Researcher: The target is the HigA family addiction module antidote protein from Pseudomonadota.

Target sequence: MHMHNPAHPGEILKDWLDDLDQTIAGFADRIDVSRTTMSKIINGHSRVTADVDLRLAAALGTTEGYWLRIQTQRDLWEAKQQARPNIQRLALAA

Starting nanobody, numbered sequentially along the chain: EVQLVESGGGVVQPGGSLRLSCVASRISFGDFVMAWYRQTPGNQRDWLATIFALGITYYADSVKGRFTVSRDNAKNTVYLQMNSLRPEDTALYYCRDMPYDYWGQGTLVTVSS

Here is the predicted structure of the unmutated complex.
Amino acid sequence: MHMHNPAHPGEILKDWLDDLDQTIAGFADRIDVSRTTMSKIINGHSRVTADVDLRLAAALGTTEGYWLRIQTQRDLWEAKQQARPNIQRLALAA
Amino acid sequence: EVQLVESGGGVVQPGGSLRLSCVASRISFGDFVMAWYRQTPGNQRDWLATIFALGITYYADSVKGRFTVSRDNAKNTVYLQMNSLRPEDTALYYCRDMPYDYWGQGTLVTVSS
């Protein structure tokens, strides 16, 4: 197991649901999200939307935007694992 | 970067109480989801309780009614109040920053007569 790969929002959510003794299907029903959508989010095949973030906040008591912020941190880390072009800072002639 | 420090462990008689603290550094505490776990030698860590950012709490059945998790955002601290302690509660107790899988070093609780 390695720790410099930030967890996907779905991985974190699954970990939490396991601790809370909640099935993916049962929790999806609780927040009125299709079981397929929930499974895709948990497996990293779909993104967390603002709508889903708000549903998670209502059910779990996270602050609004909590999952979107985790997702953004993961997205930036993932992008940095690829070769990045050398982009010069915008400068204006004096 | 992120550091979690548990404290408050010690030796207590059965039926006694202890209050554990977990101080987080260099984290925006207001968004935290914090959890407590415990571990006995040769076993995996067992989840005990989680406190969400808005103060909603959840407990494992083994500790419901005896343990209470709470938070003090001004002090970046999460507490575990443990009452009616039993010898089976003897373990190393950890706090965890759930989203980022950060763990403290643990604080030892021993319940013995």
């Amino acid at each position: 197991m390695h720790m410099h790969n930030p967890a996907h929002p779905g991985e974190i959510l699954k970990d939490w649901l396991d601790d809370l003794d909640q099935t993916i299907a049962g929790f999806a029903d609780r927040i009125d999200v299709s079981r397929t959508t929930m499974s895709k989010i948990i497996n990293g095949h779909s993104r967390v939307t603002a709508d889903v973030d708000l549903r998670l906040a209502a059910a779990l008591g996270t602050t609004e935007g909590y999952w979107l912020r985790i997702q953004t941190q993961r997205d930036l880390w993932e992008a940095k694992q690829q070769a990045r072009p050398n982009i010069q800072r915008l400068a204006l002639a004096a | 970067e992120v550091q979690l420090v548990e404290s408050g462990g010690g030796v207590v008689q059965p039926g006694g109480s202890l209050r554990l603290s977990c101080v987080a550094s260099r984290i925006s505490f207001g968004d935290f989801v914090m959890a407590w776990y415990r571990q006995t030698p040769g076993n995996q860590r067992d989840w005990l309780a989680t406190i969400f950012a808005l103060g909603i709490t959840y407990y494992a059945d083994s500790v419901k009614g005896r343990f209470t998790v709470s938070r003090d955002n001004a002090k970046n601290t999460v507490y575990l109040q443990m009452n009616s302690l039993r010898p089976e509660d003897t373990a190393l107790y950890y706090c965890r920053d759930m989203p980022y899988d950060y763990w403290g070093q643990g604080t030892l609780v021993t319940v013995s007569s």

Modeller: All the structures and outcomes here are computed predictions, and none comes from an assay.

Researcher: What happens with phenylalanine in place of the binder's Tyr58 in CDR2, and lysine in place of Met98 in CDR3?

Modeller: That variant ranks higher and becomes the running best. Met98 lies against the target's Trp16. Lysine keeps that contact, adds a backbone hydrogen bond there, and forms salt bridges with the target's Asp15 and Asp19. Phe58 still touches target Leu20 but gives up the hydrogen bond to Ala59's backbone. Matching the acidic patch plausibly helps, though neither mutation is isolated.

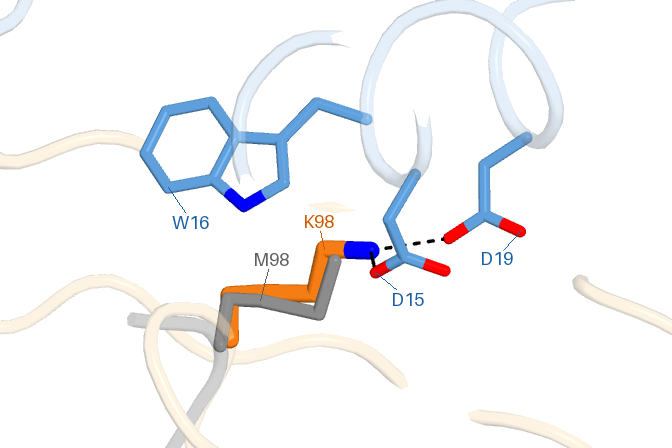
Lysine in place of Met98 near target Asp15, Trp16 and Asp19, with the old side chain gray, the new one orange and the target's residues blue. The close-ups each come from a single predicted structure, whose polar contacts are dashed; the discussion ignores those that don't recur across predictions.

Researcher: And leucine in place of Tyr100, in CDR3?

Modeller: It ranks about the same, so Tyr100 stays. In the running best, the tyrosine only grazes the target's Pro6, and leucine finds no lasting partner. There seems to be little to lose here.

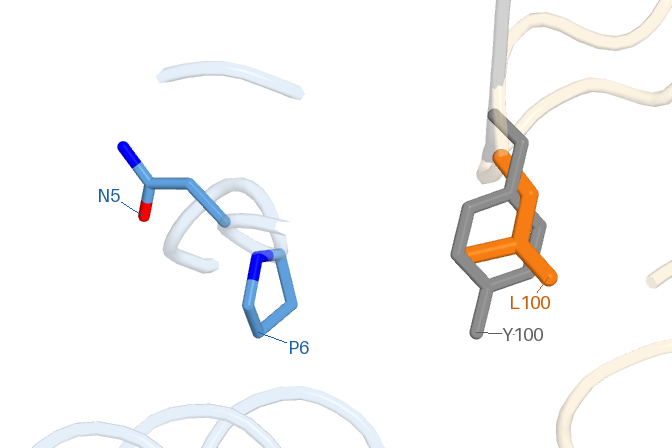
Leucine in place of Tyr100, with target Asn5 and Pro6.

Researcher: How about tyrosine in place of Val33 in CDR1, with histidine in place of Tyr102 in CDR3?

Modeller: The pair ranks far lower. Tyr33 keeps valine's contact with target Trp16 and adds Tyr66, while His102 picks up target Met1. However, hydrogen bonds disappear between binder Phe29 and target Arg69, Asp31 and the Thr63 backbone, and Lys98 and Trp16. Although Lys98 gains one to Asp15, the bulky ring may be pushing its neighbours out of position.

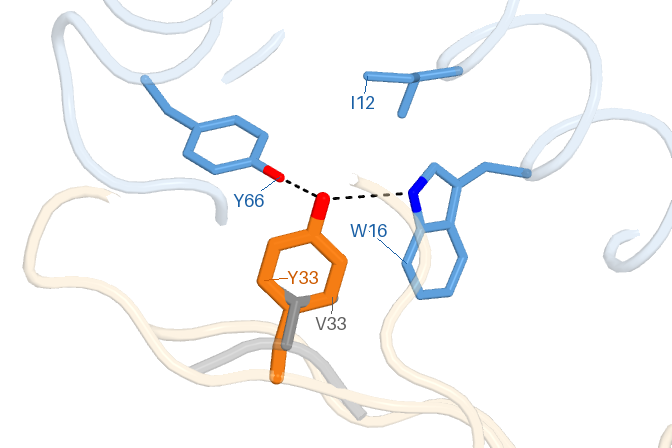
Tyrosine in place of Val33, beside target Ile12, Trp16 and Tyr66.

Researcher: What about methionine in place of Phe52 in CDR2, and threonine in place of Asp101 in CDR3?

Modeller: The ranking hardly moves, and neither is kept. Phe52 lies against the target's Trp16, Leu60, Gly61 and Thr62, and methionine retains all but Thr62. Position 101 stays off the target. A flexible hydrophobic chain can apparently stand in for the ring.

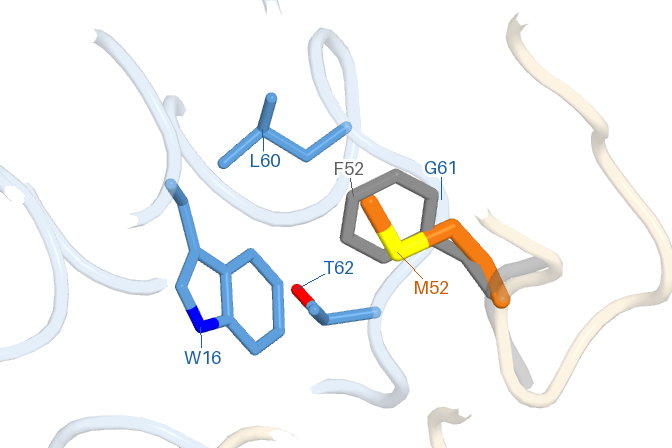
Methionine in place of Phe52, with target Trp16, Leu60, Gly61 and Thr62.

Researcher: Within CDR2, what if glutamine goes in place of Leu54, and tyrosine in place of Phe58?

Modeller: This ranks lower. Leu54 rests against target Gly61, and their backbones share a hydrogen bond, whereas glutamine only skims that loop. Tyr58 recovers its bond to the target's Ala59, but binder Phe29 loses contacts with Tyr66 and Arg69. The recovered bond seems not to make up for these losses.

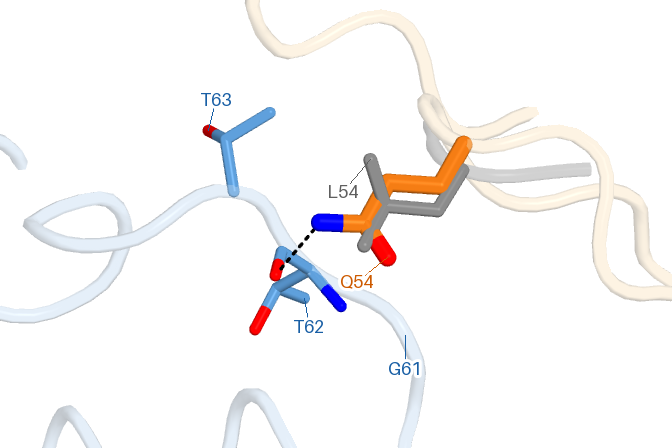
Glutamine in place of Leu54, beside target Gly61, Thr62 and Thr63.

Researcher: In CDR1, how does tyrosine in place of Phe29 fare with leucine in place of Asp31?

Modeller: It ranks far lower, and the binder cannot be placed reliably. In the running best, Phe29 lies along the target's Tyr66, Arg69, Ile70 and Gln73. Asp31 hydrogen-bonds to target Thr63 and forms a salt bridge with Arg69. Leucine's side chain can do neither, a likely cost, though the added hydroxyl at 29 could also matter.

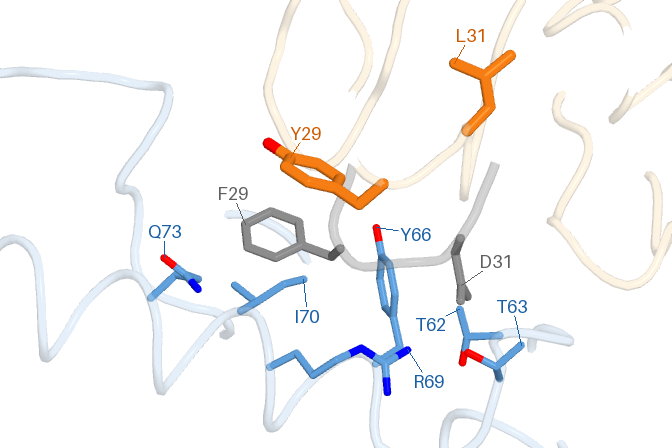
Tyrosine in place of Phe29 and leucine in place of Asp31, overlaid on the earlier pose, with target Thr63, Tyr66, Arg69 and Ile70.

Researcher: Take tyrosine in place of Ile56, leucine in place of Phe58 and glycine in place of Asp101.

Modeller: Together they rank far lower, leaving the binding position uncertain. Beforehand, Ile56 brushes the target's Leu60 and Gly61, Phe58 covers its Leu20, and Asp101 has no regular partner. Crowding at 56, losing the ring at 58 or a looser CDR3 could each be responsible.

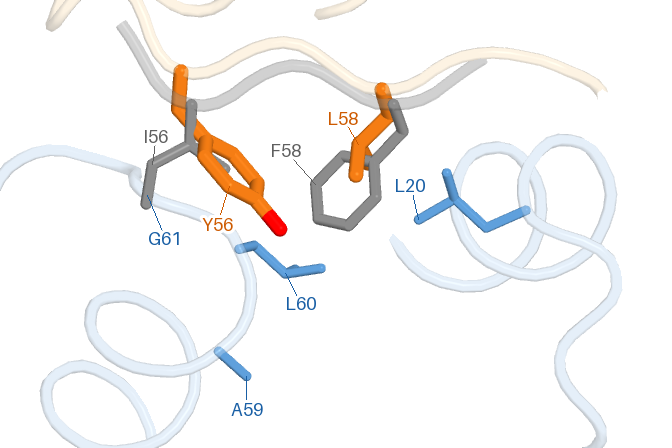
Leucine in place of Phe58 and tyrosine in place of Ile56, with target Leu20, Ala59, Leu60 and Gly61.

Researcher: And isoleucine in place of Asp31, with lysine in place of Ile56?

Modeller: This also ranks far lower, with no dependable placement. Isoleucine cannot supply aspartate's polar links to target Thr63 and Arg69, and lysine brings a charge near the uncharged Leu60 and Gly61. Suspicion falls on losing Asp31 again, but lysine may share the blame.

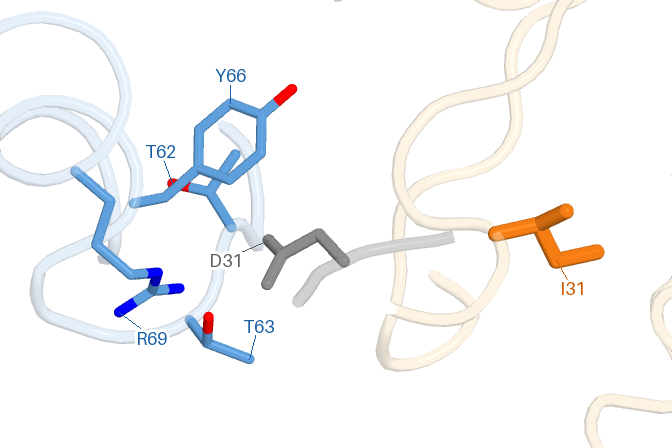
Isoleucine in place of Asp31, overlaid on the earlier pose, with target Thr62, Thr63, Tyr66 and Arg69.

Researcher: What does lysine in place of Phe52 do alone?

Modeller: The variant ranks far lower, and the prediction no longer settles on an arrangement. Phe52 covers a largely nonpolar patch around target Trp16 and Leu60. Since methionine is tolerated there, the likely problem is burying a charge with no acidic partner.

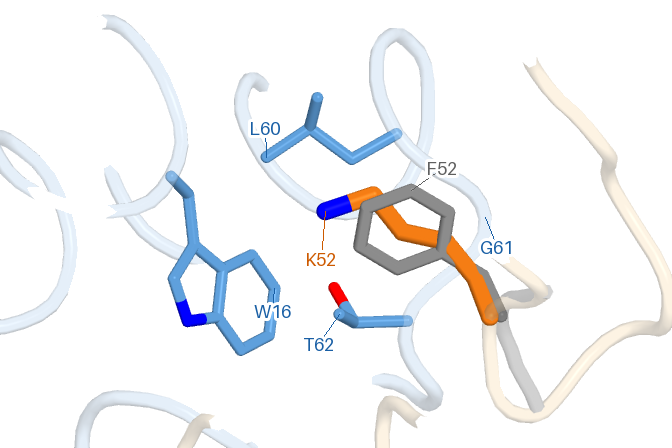
Lysine in place of Phe52, overlaid on the earlier pose, with target Trp16, Leu60, Gly61 and Thr62.

Researcher: Now consider aspartate in place of Ser28 in CDR1, valine in place of Phe52, and leucine in place of Pro99 in CDR3.

Modeller: This variant ranks higher, and all three carry forward. Val52 keeps target Trp16 and Gly61 but releases Leu60 and Thr62, and the binder's Phe58 now reaches Leu60. Pro99 only grazes the target, whereas leucine settles against its Ile70. Asp28 loses serine's faint touch on target Tyr66, which binder Val33 now meets. Better hydrophobic fit may outweigh the hydrogen bonds that binder Phe29 and Asp31 give up, but the credit cannot be divided.

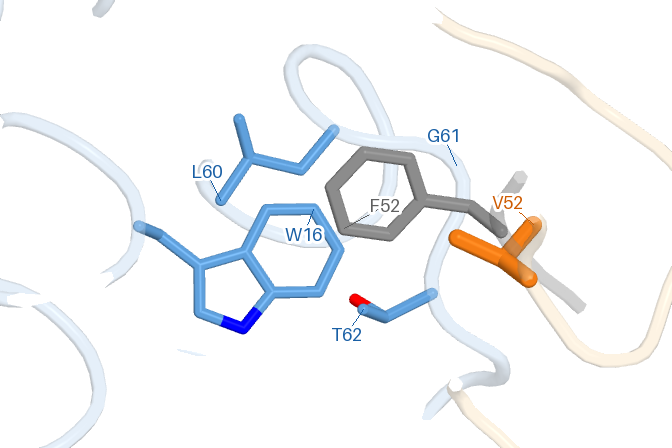
Valine in place of Phe52, with target Trp16, Leu60, Gly61 and Thr62.

Researcher: What about leucine in place of that Val52?

Modeller: It ranks far lower. Both residues touch the target's Trp16 and Gly61, so the contacts don't explain the drop. Nor is size a general explanation, since phenylalanine and methionine both fit in the earlier background.

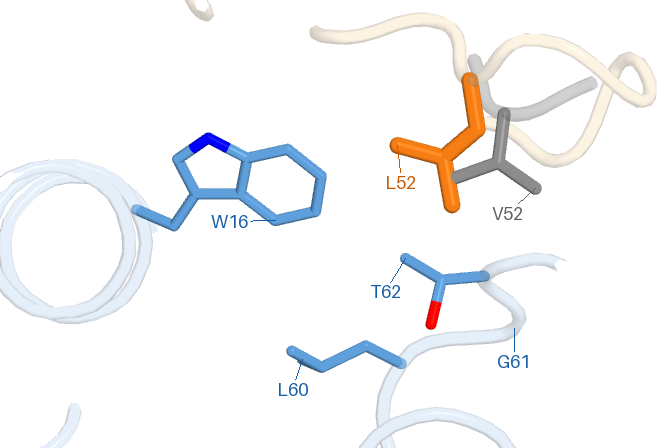
Leucine in place of Val52, with target Trp16, Leu60, Gly61 and Thr62.

Researcher: Suppose we have valine in place of Asp31, methionine in place of Val33 and methionine in place of Phe58.

Modeller: The result ranks far lower, and its position on the target is unresolved. Valine removes the charge that pairs with target Arg69. The methionines replace a compact side chain against target Trp16 and Tyr66, and a flat ring over Leu20 and Leu60. Any of these changes could be costly.

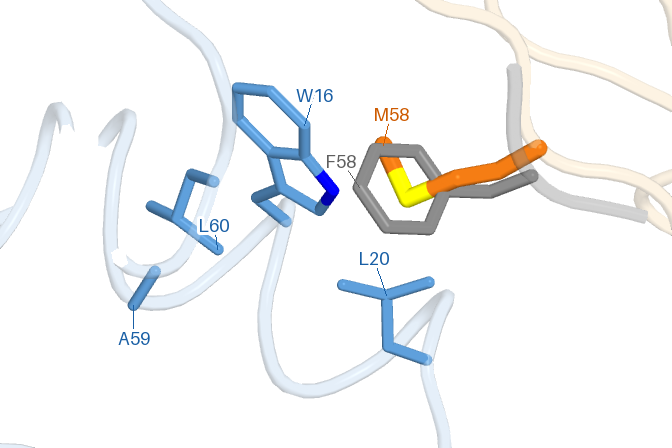
Methionine in place of Phe58, with target Trp16, Leu20, Ala59 and Leu60.

Researcher: How about glutamate in place of Gly30 in CDR1, and serine in place of Ala53 in CDR2?

Modeller: They rank level with the running best, which stays as it is. Position 30 remains clear of the target. Alanine just reaches target Thr63, and serine only skims the loop from Gly61 to Thr63, perhaps being too short to engage it.

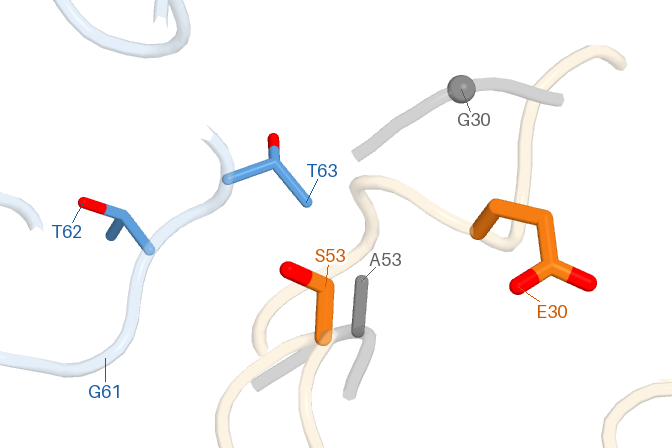
Serine in place of Ala53 and glutamate in place of Gly30, with target Gly61, Thr62 and Thr63.

Researcher: And glutamine in place of Ala53, with threonine in place of Ile56?

Modeller: That ranks higher and takes over as the running best. The longer glutamine turns a glancing contact with target Thr63 into a firm one. Thr56, like isoleucine, sits only lightly near target Gly61. The contacts point toward Gln53, although threonine may contribute.

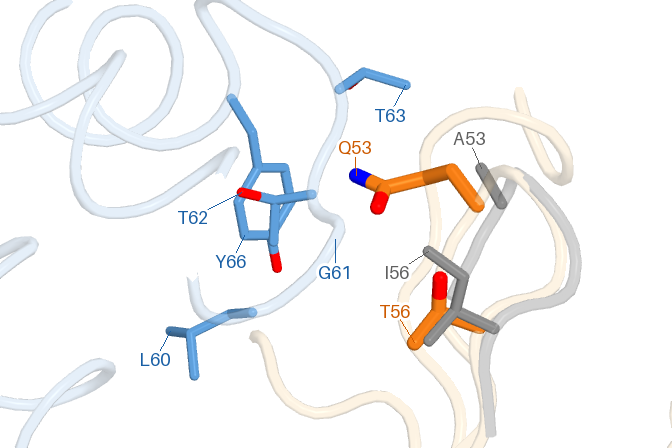
Glutamine in place of Ala53 and threonine in place of Ile56, with target Leu60, Gly61, Thr63 and Tyr66.

Researcher: What comes of isoleucine in place of Val33, and phenylalanine in place of Leu99?

Modeller: The variant ranks lower. Ile33 meets the same target Trp16 and Tyr66 as valine, while Phe99 keeps Ile70 and adds Tyr66 and Gln73. A broader footprint is no guarantee of better fit, and the two enlarged side chains may crowd the space around Tyr66.

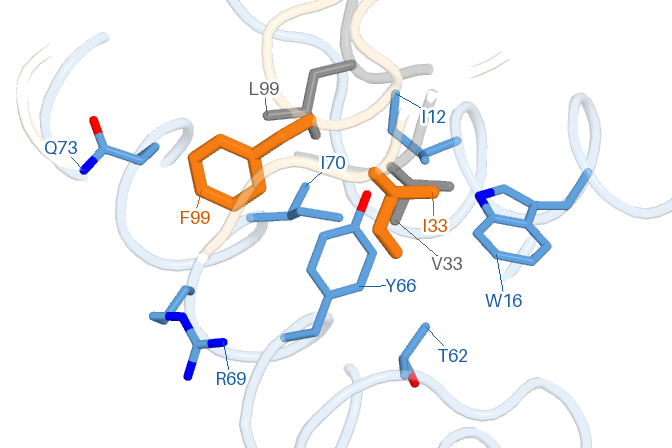
Phenylalanine in place of Leu99 and isoleucine in place of Val33, with target Trp16, Tyr66, Ile70 and Gln73.

Researcher: What about alanine in place of Phe32, in CDR1?

Modeller: It ranks higher, so Ala32 joins the running best. Neither side chain stays in touch with the target, but the binder's Gln53 gains a hydrogen bond to the backbone of target Thr63. The effect looks indirect, perhaps because removing the ring lets the neighbouring loops settle differently.

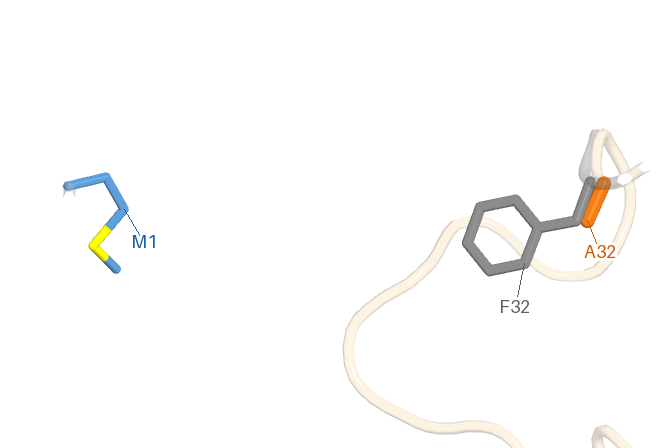
Alanine in place of Phe32, with target Met1.

Researcher: And glutamine in place of Asp31, plus leucine in place of Gln53?

Modeller: This pair ranks lower. Neutral Gln31 loses the salt bridge and only brushes target Arg69. Leu53 still lies against target Thr63, but its side chain cannot make glutamine's hydrogen bond. Both mutations remove a polar link, and either could account for the decline.

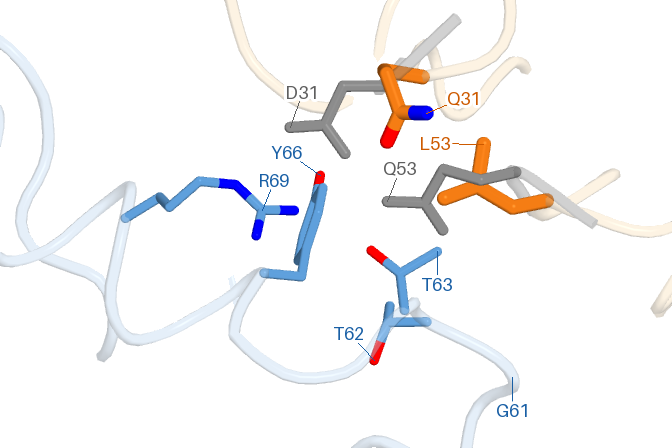
Leucine in place of Gln53 and glutamine in place of Asp31, with target Thr63, Tyr66 and Arg69.

Researcher: How does proline in place of Arg96, in CDR3, fare?

Modeller: Lower is where it ranks. Arg96 forms a salt bridge with the target's Asp15, and proline makes no lasting contact. That suggests the charge pair matters, though proline may also distort the base of the loop.

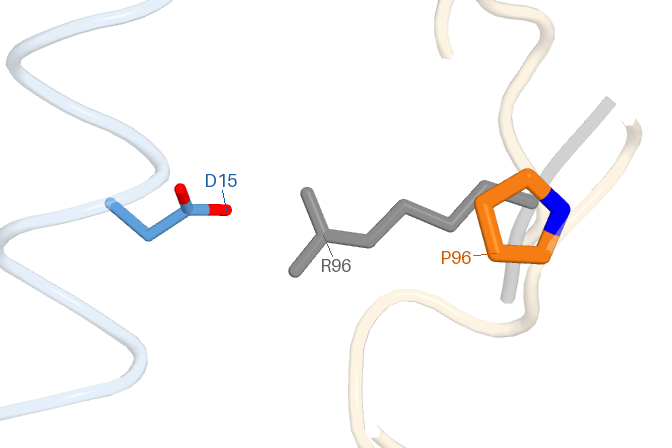
Proline in place of Arg96, with target Asp15.

Researcher: What about alanine in place of Gln53, and proline in place of Leu99?

Modeller: Restoring these starting residues ranks far lower. Alanine loses the hydrogen bond and close contact with target Thr63. Proline keeps target Ile70 and meets Tyr66 but no longer reaches Ile12. Binder Tyr100 gains a hydrogen bond to target Gln73, apparently too little to compensate. This supports Gln53 and Leu99 as a pair without separating them.

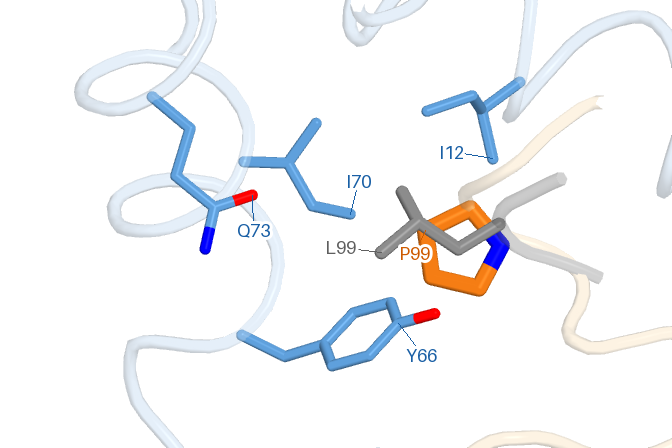
Proline in place of Leu99, with target Ile12, Tyr66, Ile70 and Gln73.

Researcher: Which design is the best overall?

Modeller: The variant that introduces Ala32, which also carries Asp28, Val52, Gln53, Thr56, Phe58, Lys98 and Leu99. It ranks far higher than the starting nanobody, and its interface is predicted with confidence.

Final sequence: EVQLVESGGGVVQPGGSLRLSCVASRIDFGDAVMAWYRQTPGNQRDWLATIVQLGTTFYADSVKGRFTVSRDNAKNTVYLQMNSLRPEDTALYYCRDKLYDYWGQGTLVTVSS

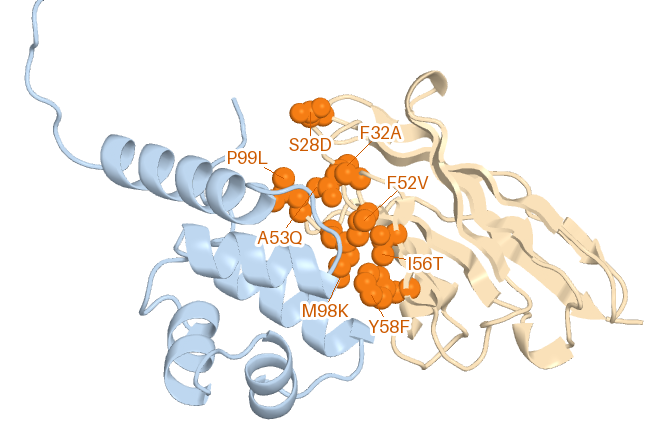
The whole final complex, with the target pale blue, the binder pale orange and side chains that differ from the start as orange spheres.

Researcher: So what does this target want from a binder?

Modeller: The predictions favor a hydrophobic centre bordered by matched charges. Compact valines at binder positions 33 and 52 meet target Trp16, Phe58 covers Leu20 and Leu60, and Leu99 reaches Ile12 and Ile70. The framework's Tyr37 and Trp47 lie against target Asp19 and Leu20, though neither is varied.

Around that centre, they favor positive side chains at binder 96 and 98 facing the target's Asp15 and Asp19, and aspartate at 31 facing its Arg69. They also prefer a long hydrogen-bonding side chain at 53 for target Thr63, with a small residue at 32.

The clearest things to avoid are lysine or leucine at 52 and proline at 96. Every variant that removes Asp31, enlarges Val33 or replaces Phe58 also ranks lower, although each carries other mutations, so those warnings are less certain.